The starting design is a 94-residue minibinder that lays its second and third helices against a helical face of its target, an ANR family transcriptional regulator from Photorhabdus. All structures and outcomes here are computed by a model, and none has been measured.

Target: MDITYFNFSQRAIQSEREEKYETAAIFWKKVSEHARHSSNRKWAEYRSELNSKRHSLHERHQQWQADNKRRRKEDGETKRLAGALKTHIDKENDSVSIKDIQQLIQKAKELEECGMFRRASEVYSEAIDRALTDKERERCTIDAKRCARKARLPHYCER

Starting design: MSEEISKLLKELEELRKKGFELYKEILDKENVSDEDKEKVIEFNQKVYKAYLEPAEEYLKNGEISMKEYFKVYKESEKILKEMDELTDEIFAKN

Computed backbone of the complex, before any changes:
Amino acid sequence: MDITYFNFSQRAIQSEREEKYETAAIFWKKVSEHARHSSNRKWAEYRSELNSKRHSLHERHQQWQADNKRRRKEDGETKRLAGALKTHIDKENDSVSIKDIQQLIQKAKELEECGMFRRASEVYSEAIDRALTDKERERCTIDAKRCARKARLPHYCER
Amino acid sequence: MSEEISKLLKELEELRKKGFELYKEILDKENVSDEDKEKVIEFNQKVYKAYLEPAEEYLKNGEISMKEYFKVYKESEKILKEMDELTDEIFAKN
């Protein structure tokens, strides 16, 4: 066994255990360059590609978790601010500060029930931008399209 | 949990069982052939293809959430990591 092949393979394995997947991919590529047998070379090339994919997915997952943490902090701050301002309630402030997707959906439903279809469609569309799940996004998209269609009918004028 | 994700996780568990059977059969041999090593490579590729590609498609179509997608990803990584010691041993026999 080539001593260089063995040393790079051990470093590649250790890098994987430490979840340093980009480093592991580099070491597996070096293993493939020192492999004598085609099967070992193919294995090392596969392990290099695998760890490059692991790196991409690992970073994507970490970014998604960081975005969720920031969003929860922002939502908590918004709710605290809204609660503090409720002792000081003003109609204009209520319509501007909505960031919770459930509040947007509820507002859009109320506007739709009042026949204000153009405004309801706009609020559903705003909820689409804030959707956390694909189910919420799909539902809001359907509702926005329904309201936009109704807003074009001659007998439904925005107040 | 969506029905699509439950199906993928069930398929992953079946692949896990097949993987351990395959790897133990190969490790029981005195000599590991190039064909055996090809089977290991193909199996590792199958794990990723069996879950990642369908999960990506479900995500693109809005049928699953990012949370559900990463659950499948983490389960597949668990399977591959459980097998890493066996695969390292298989390729060390040469």

The binder's second helix runs past the target's Trp43, Tyr46 and Leu50, while its third reaches from Trp64 back to Trp43, with salt bridges along the way. Each mutant is made from and compared with the incumbent, the best design so far. Mutations always refer to the binder.

## Mutant 1

Q: Phe20, in the first helix, has no steady target contact, while Phe91 rests on the target's Trp43. What do Phe20Ile and Phe91Trp do?

A: Predicted affinity rises, making this the incumbent. Trp91 stays on Trp43 and hydrogen-bonds to the target's Asn40, and binder Asn44 gains another hydrogen bond to target Tyr46. Tryptophan's ring NH plausibly helps, though Ile20 could act indirectly.

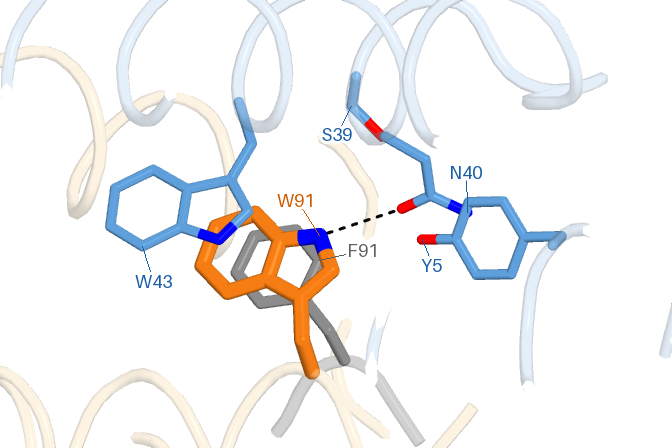
Phe91Trp near target Asn40 and Trp43, with the old side chain gray, the new one orange and target residues blue. In every panel, a dashed line is a polar contact in that particular model; the discussion ignores those that don't recur across predictions.

## Mutant 2

Q: In the second helix, Glu38 forms a salt bridge with the target's Lys42, and Tyr48 lies against its Leu50 and Lys53. How do Glu38Ala and Tyr48Phe fare?

A: The mutant is predicted to bind more weakly. Ala38 loses the bridge, while Phe48 keeps both neighbors. These contacts do not settle which mutation is responsible.

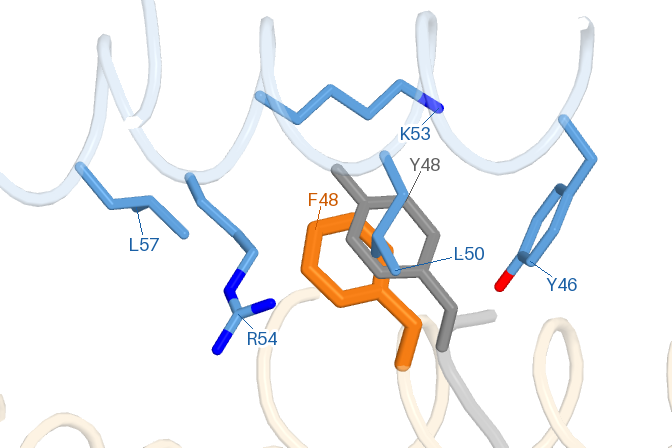
Tyr48Phe with target Leu50 and Lys53.

## Mutant 3

Q: Asn44 touches the target's Trp43 and hydrogen-bonds to its Tyr46; Tyr73, in the third helix, touches its Leu57 and His61. What follows from Asn44Phe and Tyr73Thr?

A: Predicted affinity falls sharply. Phe44 reaches target Leu50 but forms no hydrogen bonds, and Thr73 retains only Leu57. Extra nonpolar contact may be a poor trade for those bonds.

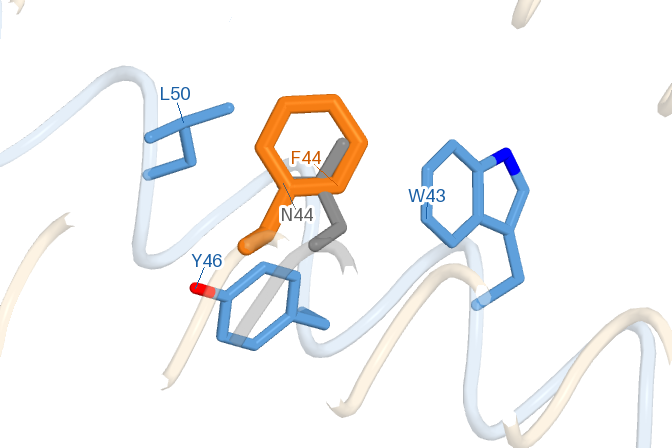
Asn44Phe among target Trp43, Tyr46 and Leu50.

## Mutant 4

Q: Gln45 leans on the target's Tyr46, and Tyr73 on its Leu57 and His61. What about Gln45Glu with Tyr73Phe?

A: The pair is predicted to impair binding greatly. Both residues keep their partners, and Phe73 adds target His58. However, binder Asn44 loses its Trp43 contact and its backbone hydrogen bond with Tyr46, perhaps disturbed by the new charge next door.

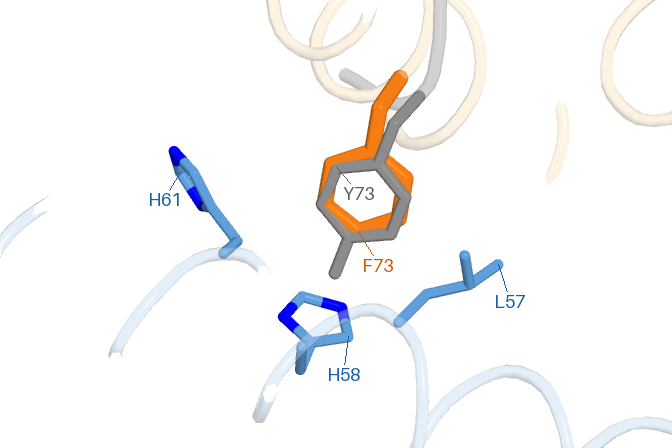
Tyr73Phe with target Leu57, His58 and His61.

## Mutant 5

Q: Phe70, in the third helix, nestles among the target's Arg60, His61 and Trp64. What happens when Phe70Leu joins Gln45Arg, beside target Tyr46?

A: Predicted binding is far weaker. The model cannot place this mutant reliably, so there are no contacts to explain the result.

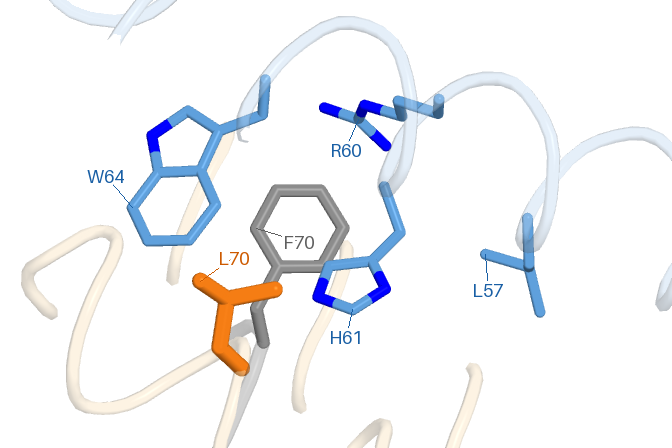
Phe70Leu, laid onto the earlier design's pose, near target Arg60, His61 and Trp64.

## Mutant 6

Q: Glu56 pairs with the target's Arg60, and Lys67 lies along its Trp64. How do Glu56Ala and Lys67Gln compare?

A: Predicted affinity is about the same, and the incumbent stays. Ala56 gives up the salt bridge, while Gln67 still touches Trp64. Neither charge appears essential.

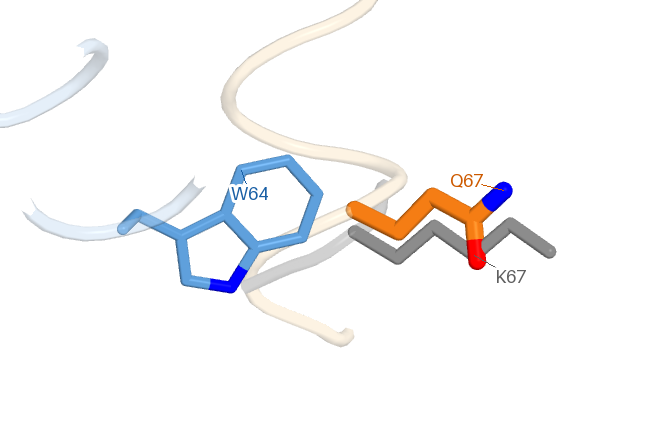
Lys67Gln beside target Trp64.

## Mutant 7

Q: Phe70 contacts the target's Arg60, His61 and Trp64, while Lys81 bridges to its Glu19. What comes of Phe70Val and Lys81His?

A: Predicted affinity falls. Val70 no longer reaches Arg60, and His81 trades the bridge for a hydrogen bond to target Tyr21. Either the smaller packing surface or the lost charge pair could matter.

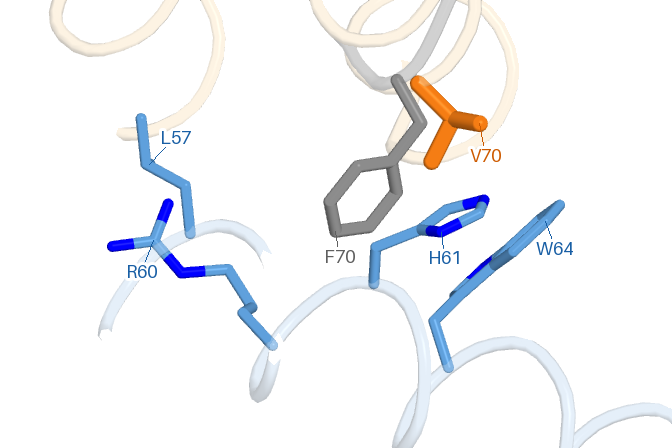
Phe70Val with target Arg60, His61 and Trp64.

## Mutant 8

Q: Glu38 bridges to the target's Lys42, and Ile41 sits against its Lys42 and Trp43. What is the effect of Glu38His and Ile41Ser?

A: Predicted binding barely changes, so the incumbent remains. His38 has no steady partner, and Ser41 touches only Trp43. Contact with Lys42 seems dispensable, which weakens the lost bridge as an explanation for mutant 2.

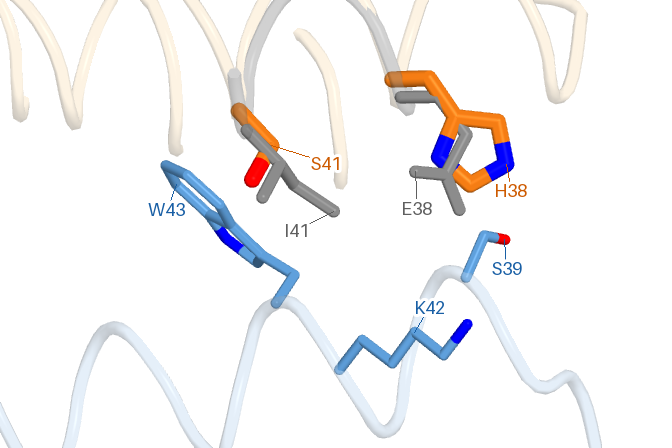
Ile41Ser and Glu38His near target Lys42 and Trp43.

## Mutant 9

Q: Glu38Pro and Lys81Tyr replace the partners of the target's Lys42 and Glu19. Where does that lead?

A: This mutant is predicted to bind much more weakly. Both bridges go, and Tyr81 hydrogen-bonds to target Tyr21. Binder Asp34 and Asn44 each lose a hydrogen bond, suggesting that proline distorts the second helix.

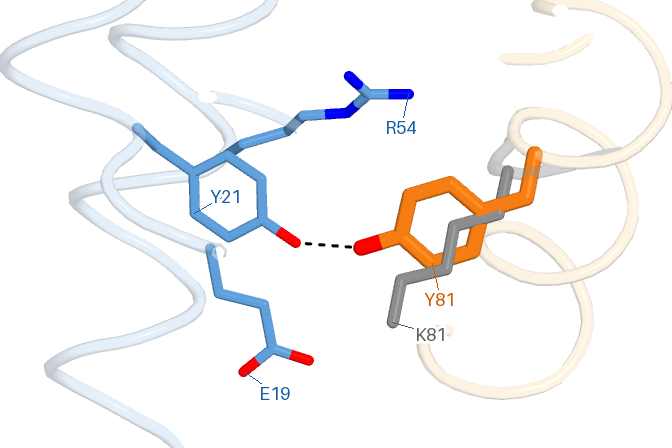
Lys81Tyr with target Glu19 and Tyr21.

## Mutant 10

Q: Leu52 touches the target's Lys53 and Leu57, and Phe70 its Arg60, His61 and Trp64. What do Leu52Lys and Phe70Tyr bring?

A: Predicted affinity falls steeply. Tyr70 keeps its neighbors and adds a hydrogen bond to Arg60's backbone. Lys52 loses the leucine's packing and brings positive charge near Arg60, a plausible but unisolated cause.

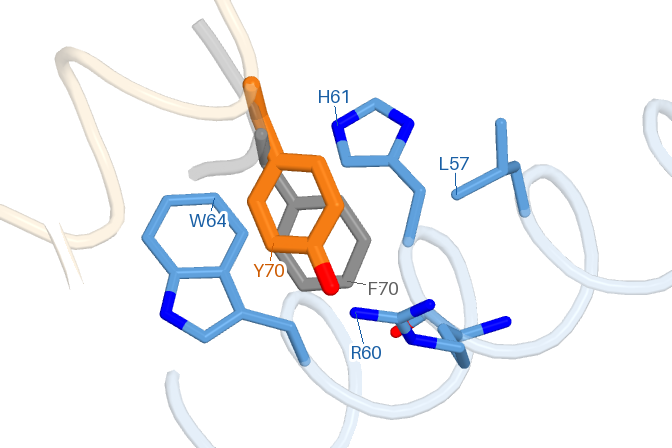
Phe70Tyr among target Arg60, His61 and Trp64.

## Mutant 11

Q: Tyr48 rests on the target's Leu50 and Lys53, and Tyr73 on its Leu57 and His61. How does Tyr48Arg with Tyr73Phe turn out?

A: The pair is predicted to improve binding and becomes the incumbent. Arg48 keeps Leu50 but sits near the target's like-charged Arg54, and Phe73 touches only Leu57. The contacts do not explain the gain. Since Phe73 is tolerated here, Glu45 looks the likelier problem in mutant 4.

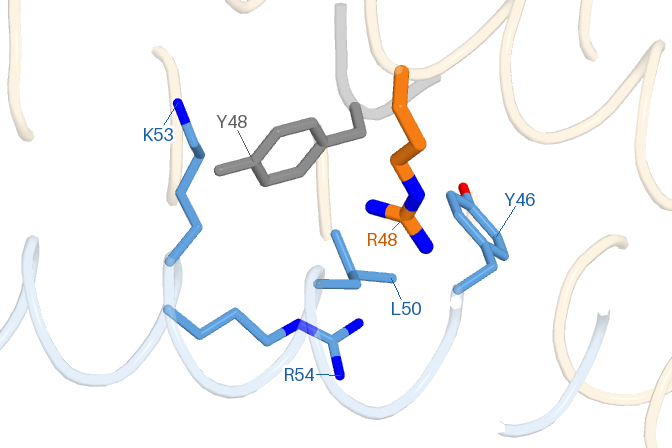
Tyr48Arg with target Leu50, Lys53 and Arg54.

## Mutant 12

Q: Asn44 engages the target's Trp43 and Tyr46, and Glu56 its Arg60. What results from Asn44Gln and Glu56Asn?

A: Predicted affinity falls a long way. The binder adopts a different pose, with neither residue in steady contact. Losing the Glu56 bridge is tolerated in mutant 6, so glutamine's extra length is the likelier cause.

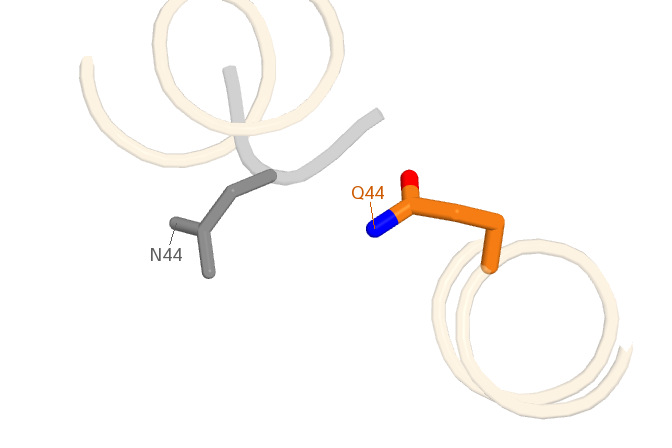
Asn44Gln, with the old binder laid onto the new pose and no target residue close enough to draw.

## Mutant 13

Q: Leu59 grazes the target's Arg60, while Asp88 touches its Ile13 and bridges to its Arg47. What do Leu59Ile and Asp88Tyr change?

A: They are predicted to impair binding. Ile59 has no steady contact. Tyr88 spreads over target Ile13, Glu16 and Arg17 and hydrogen-bonds to Glu16, but the bridge disappears, as does binder Asn44's contact with Trp43. An acid may suit this arginine-rich patch better.

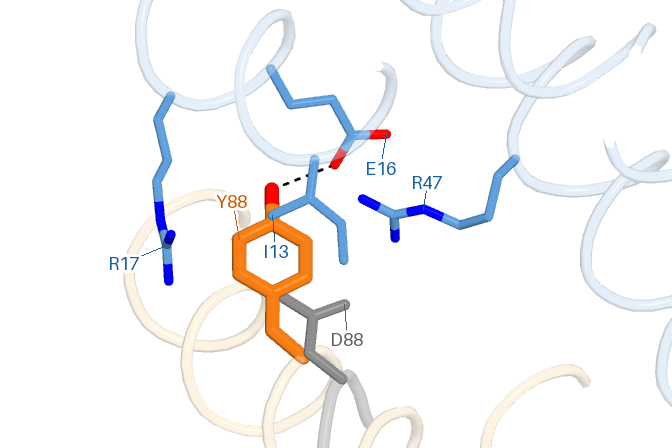
Asp88Tyr with target Ile13, Glu16, Arg17 and Arg47.

## Mutant 14

Q: Ser2, in a loop, has no steady target contact; Lys37 touches the target's Ser39 and hydrogen-bonds to its Asn40. What about Ser2Lys and Lys37Ile?

A: Predicted affinity falls. Lys2 finds no partner, and Ile37 lies against Ser39 and Trp43. Binder residues 37 and 91 both lose their hydrogen bonds to Asn40, and Asn44's hold loosens, so this spot may prefer polar contacts.

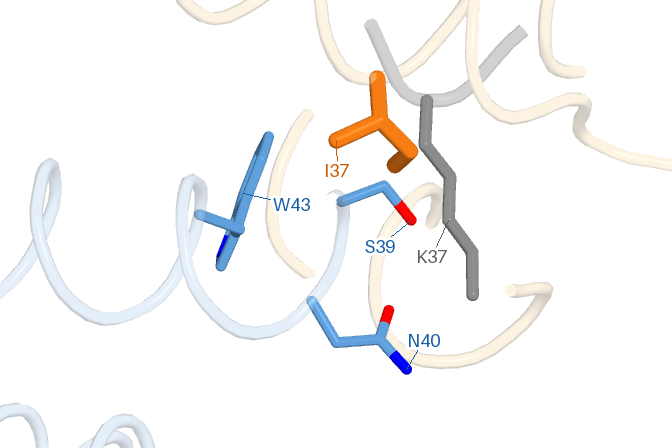
Lys37Ile near target Ser39, Asn40 and Trp43.

## Mutant 15

Q: Lys37 meets the target's Ser39 and Asn40, and Glu77 bridges to its Arg54. How do Lys37Asp and Glu77Val fare?

A: The mutant is predicted to bind far more weakly. No dependable pose emerges, leaving the cause unresolved.

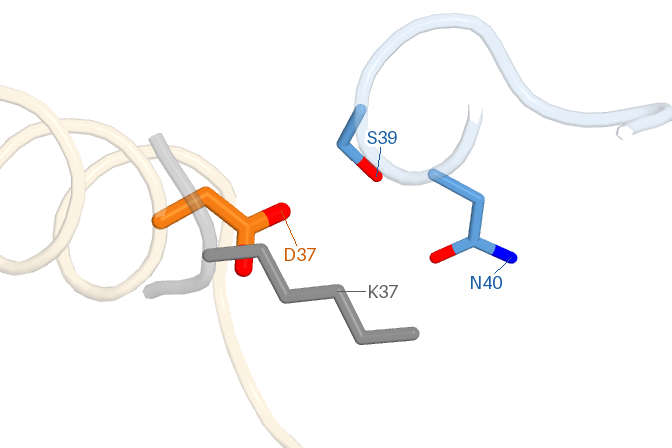
Lys37Asp, laid onto the earlier design's pose, near target Ser39 and Asn40.

## Mutant 16

Q: Asn44 touches the target's Trp43 and hydrogen-bonds to its Tyr46, while Phe73 rests on its Leu57. What follows from Asn44Asp and Phe73Leu?

A: This mutant is predicted to bind more tightly and becomes the incumbent. Asp44 keeps the asparagine's contacts and adds a salt bridge to target Arg47, while Leu73 stays on Leu57. The pose shifts, and binder Asp88 switches from Arg47 to target Arg17. A suitable charge on a same-sized side chain probably helps, though Leu73 may contribute.

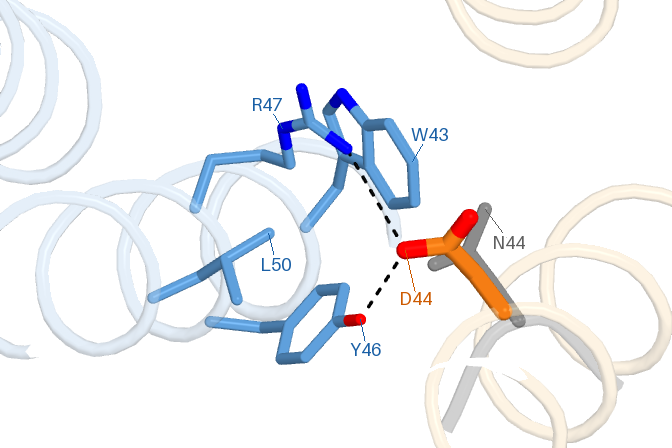
Asn44Asp with target Trp43, Tyr46 and Arg47.

## What the predictions favor

The best design is mutant 16, carrying Phe20Ile, Asn44Asp, Tyr48Arg, Tyr73Leu and Phe91Trp. Its modelled interface is confident, and its predicted affinity is far above the starting design's.

Final design: MSEEISKLLKELEELRKKGIELYKEILDKENVSDEDKEKVIEFDQKVRKAYLEPAEEYLKNGEISMKEYFKVLKESEKILKEMDELTDEIWAKN

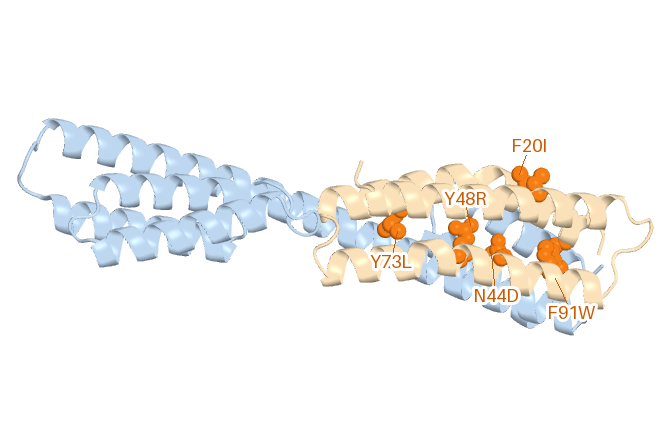
The final complex, with the target pale blue, the binder pale orange and side chains that differ from the start as orange spheres.

Because mutations come in pairs, individual preferences are inferences. The predictions favor a short hydrogen-bonding side chain at binder position 44, notably aspartate, engaging the target's Trp43, Tyr46 and Arg47. They also favor tryptophan at 91 against target Trp43, phenylalanine at 70 against Trp64, and leucine or phenylalanine at 73 against Leu57. Lys37 suits the target's Asn40, Arg48 is accepted beside its Leu50, and acids at 77, 84 and 88 complement its Arg54, Arg47 and Arg17. The binder's salt bridges from 38 and 56 appear optional.

The predictions argue against larger residues at 44, charge at 45, lysine at 52, proline within the second helix, and trading the salt bridges at 81 or 88 for rings.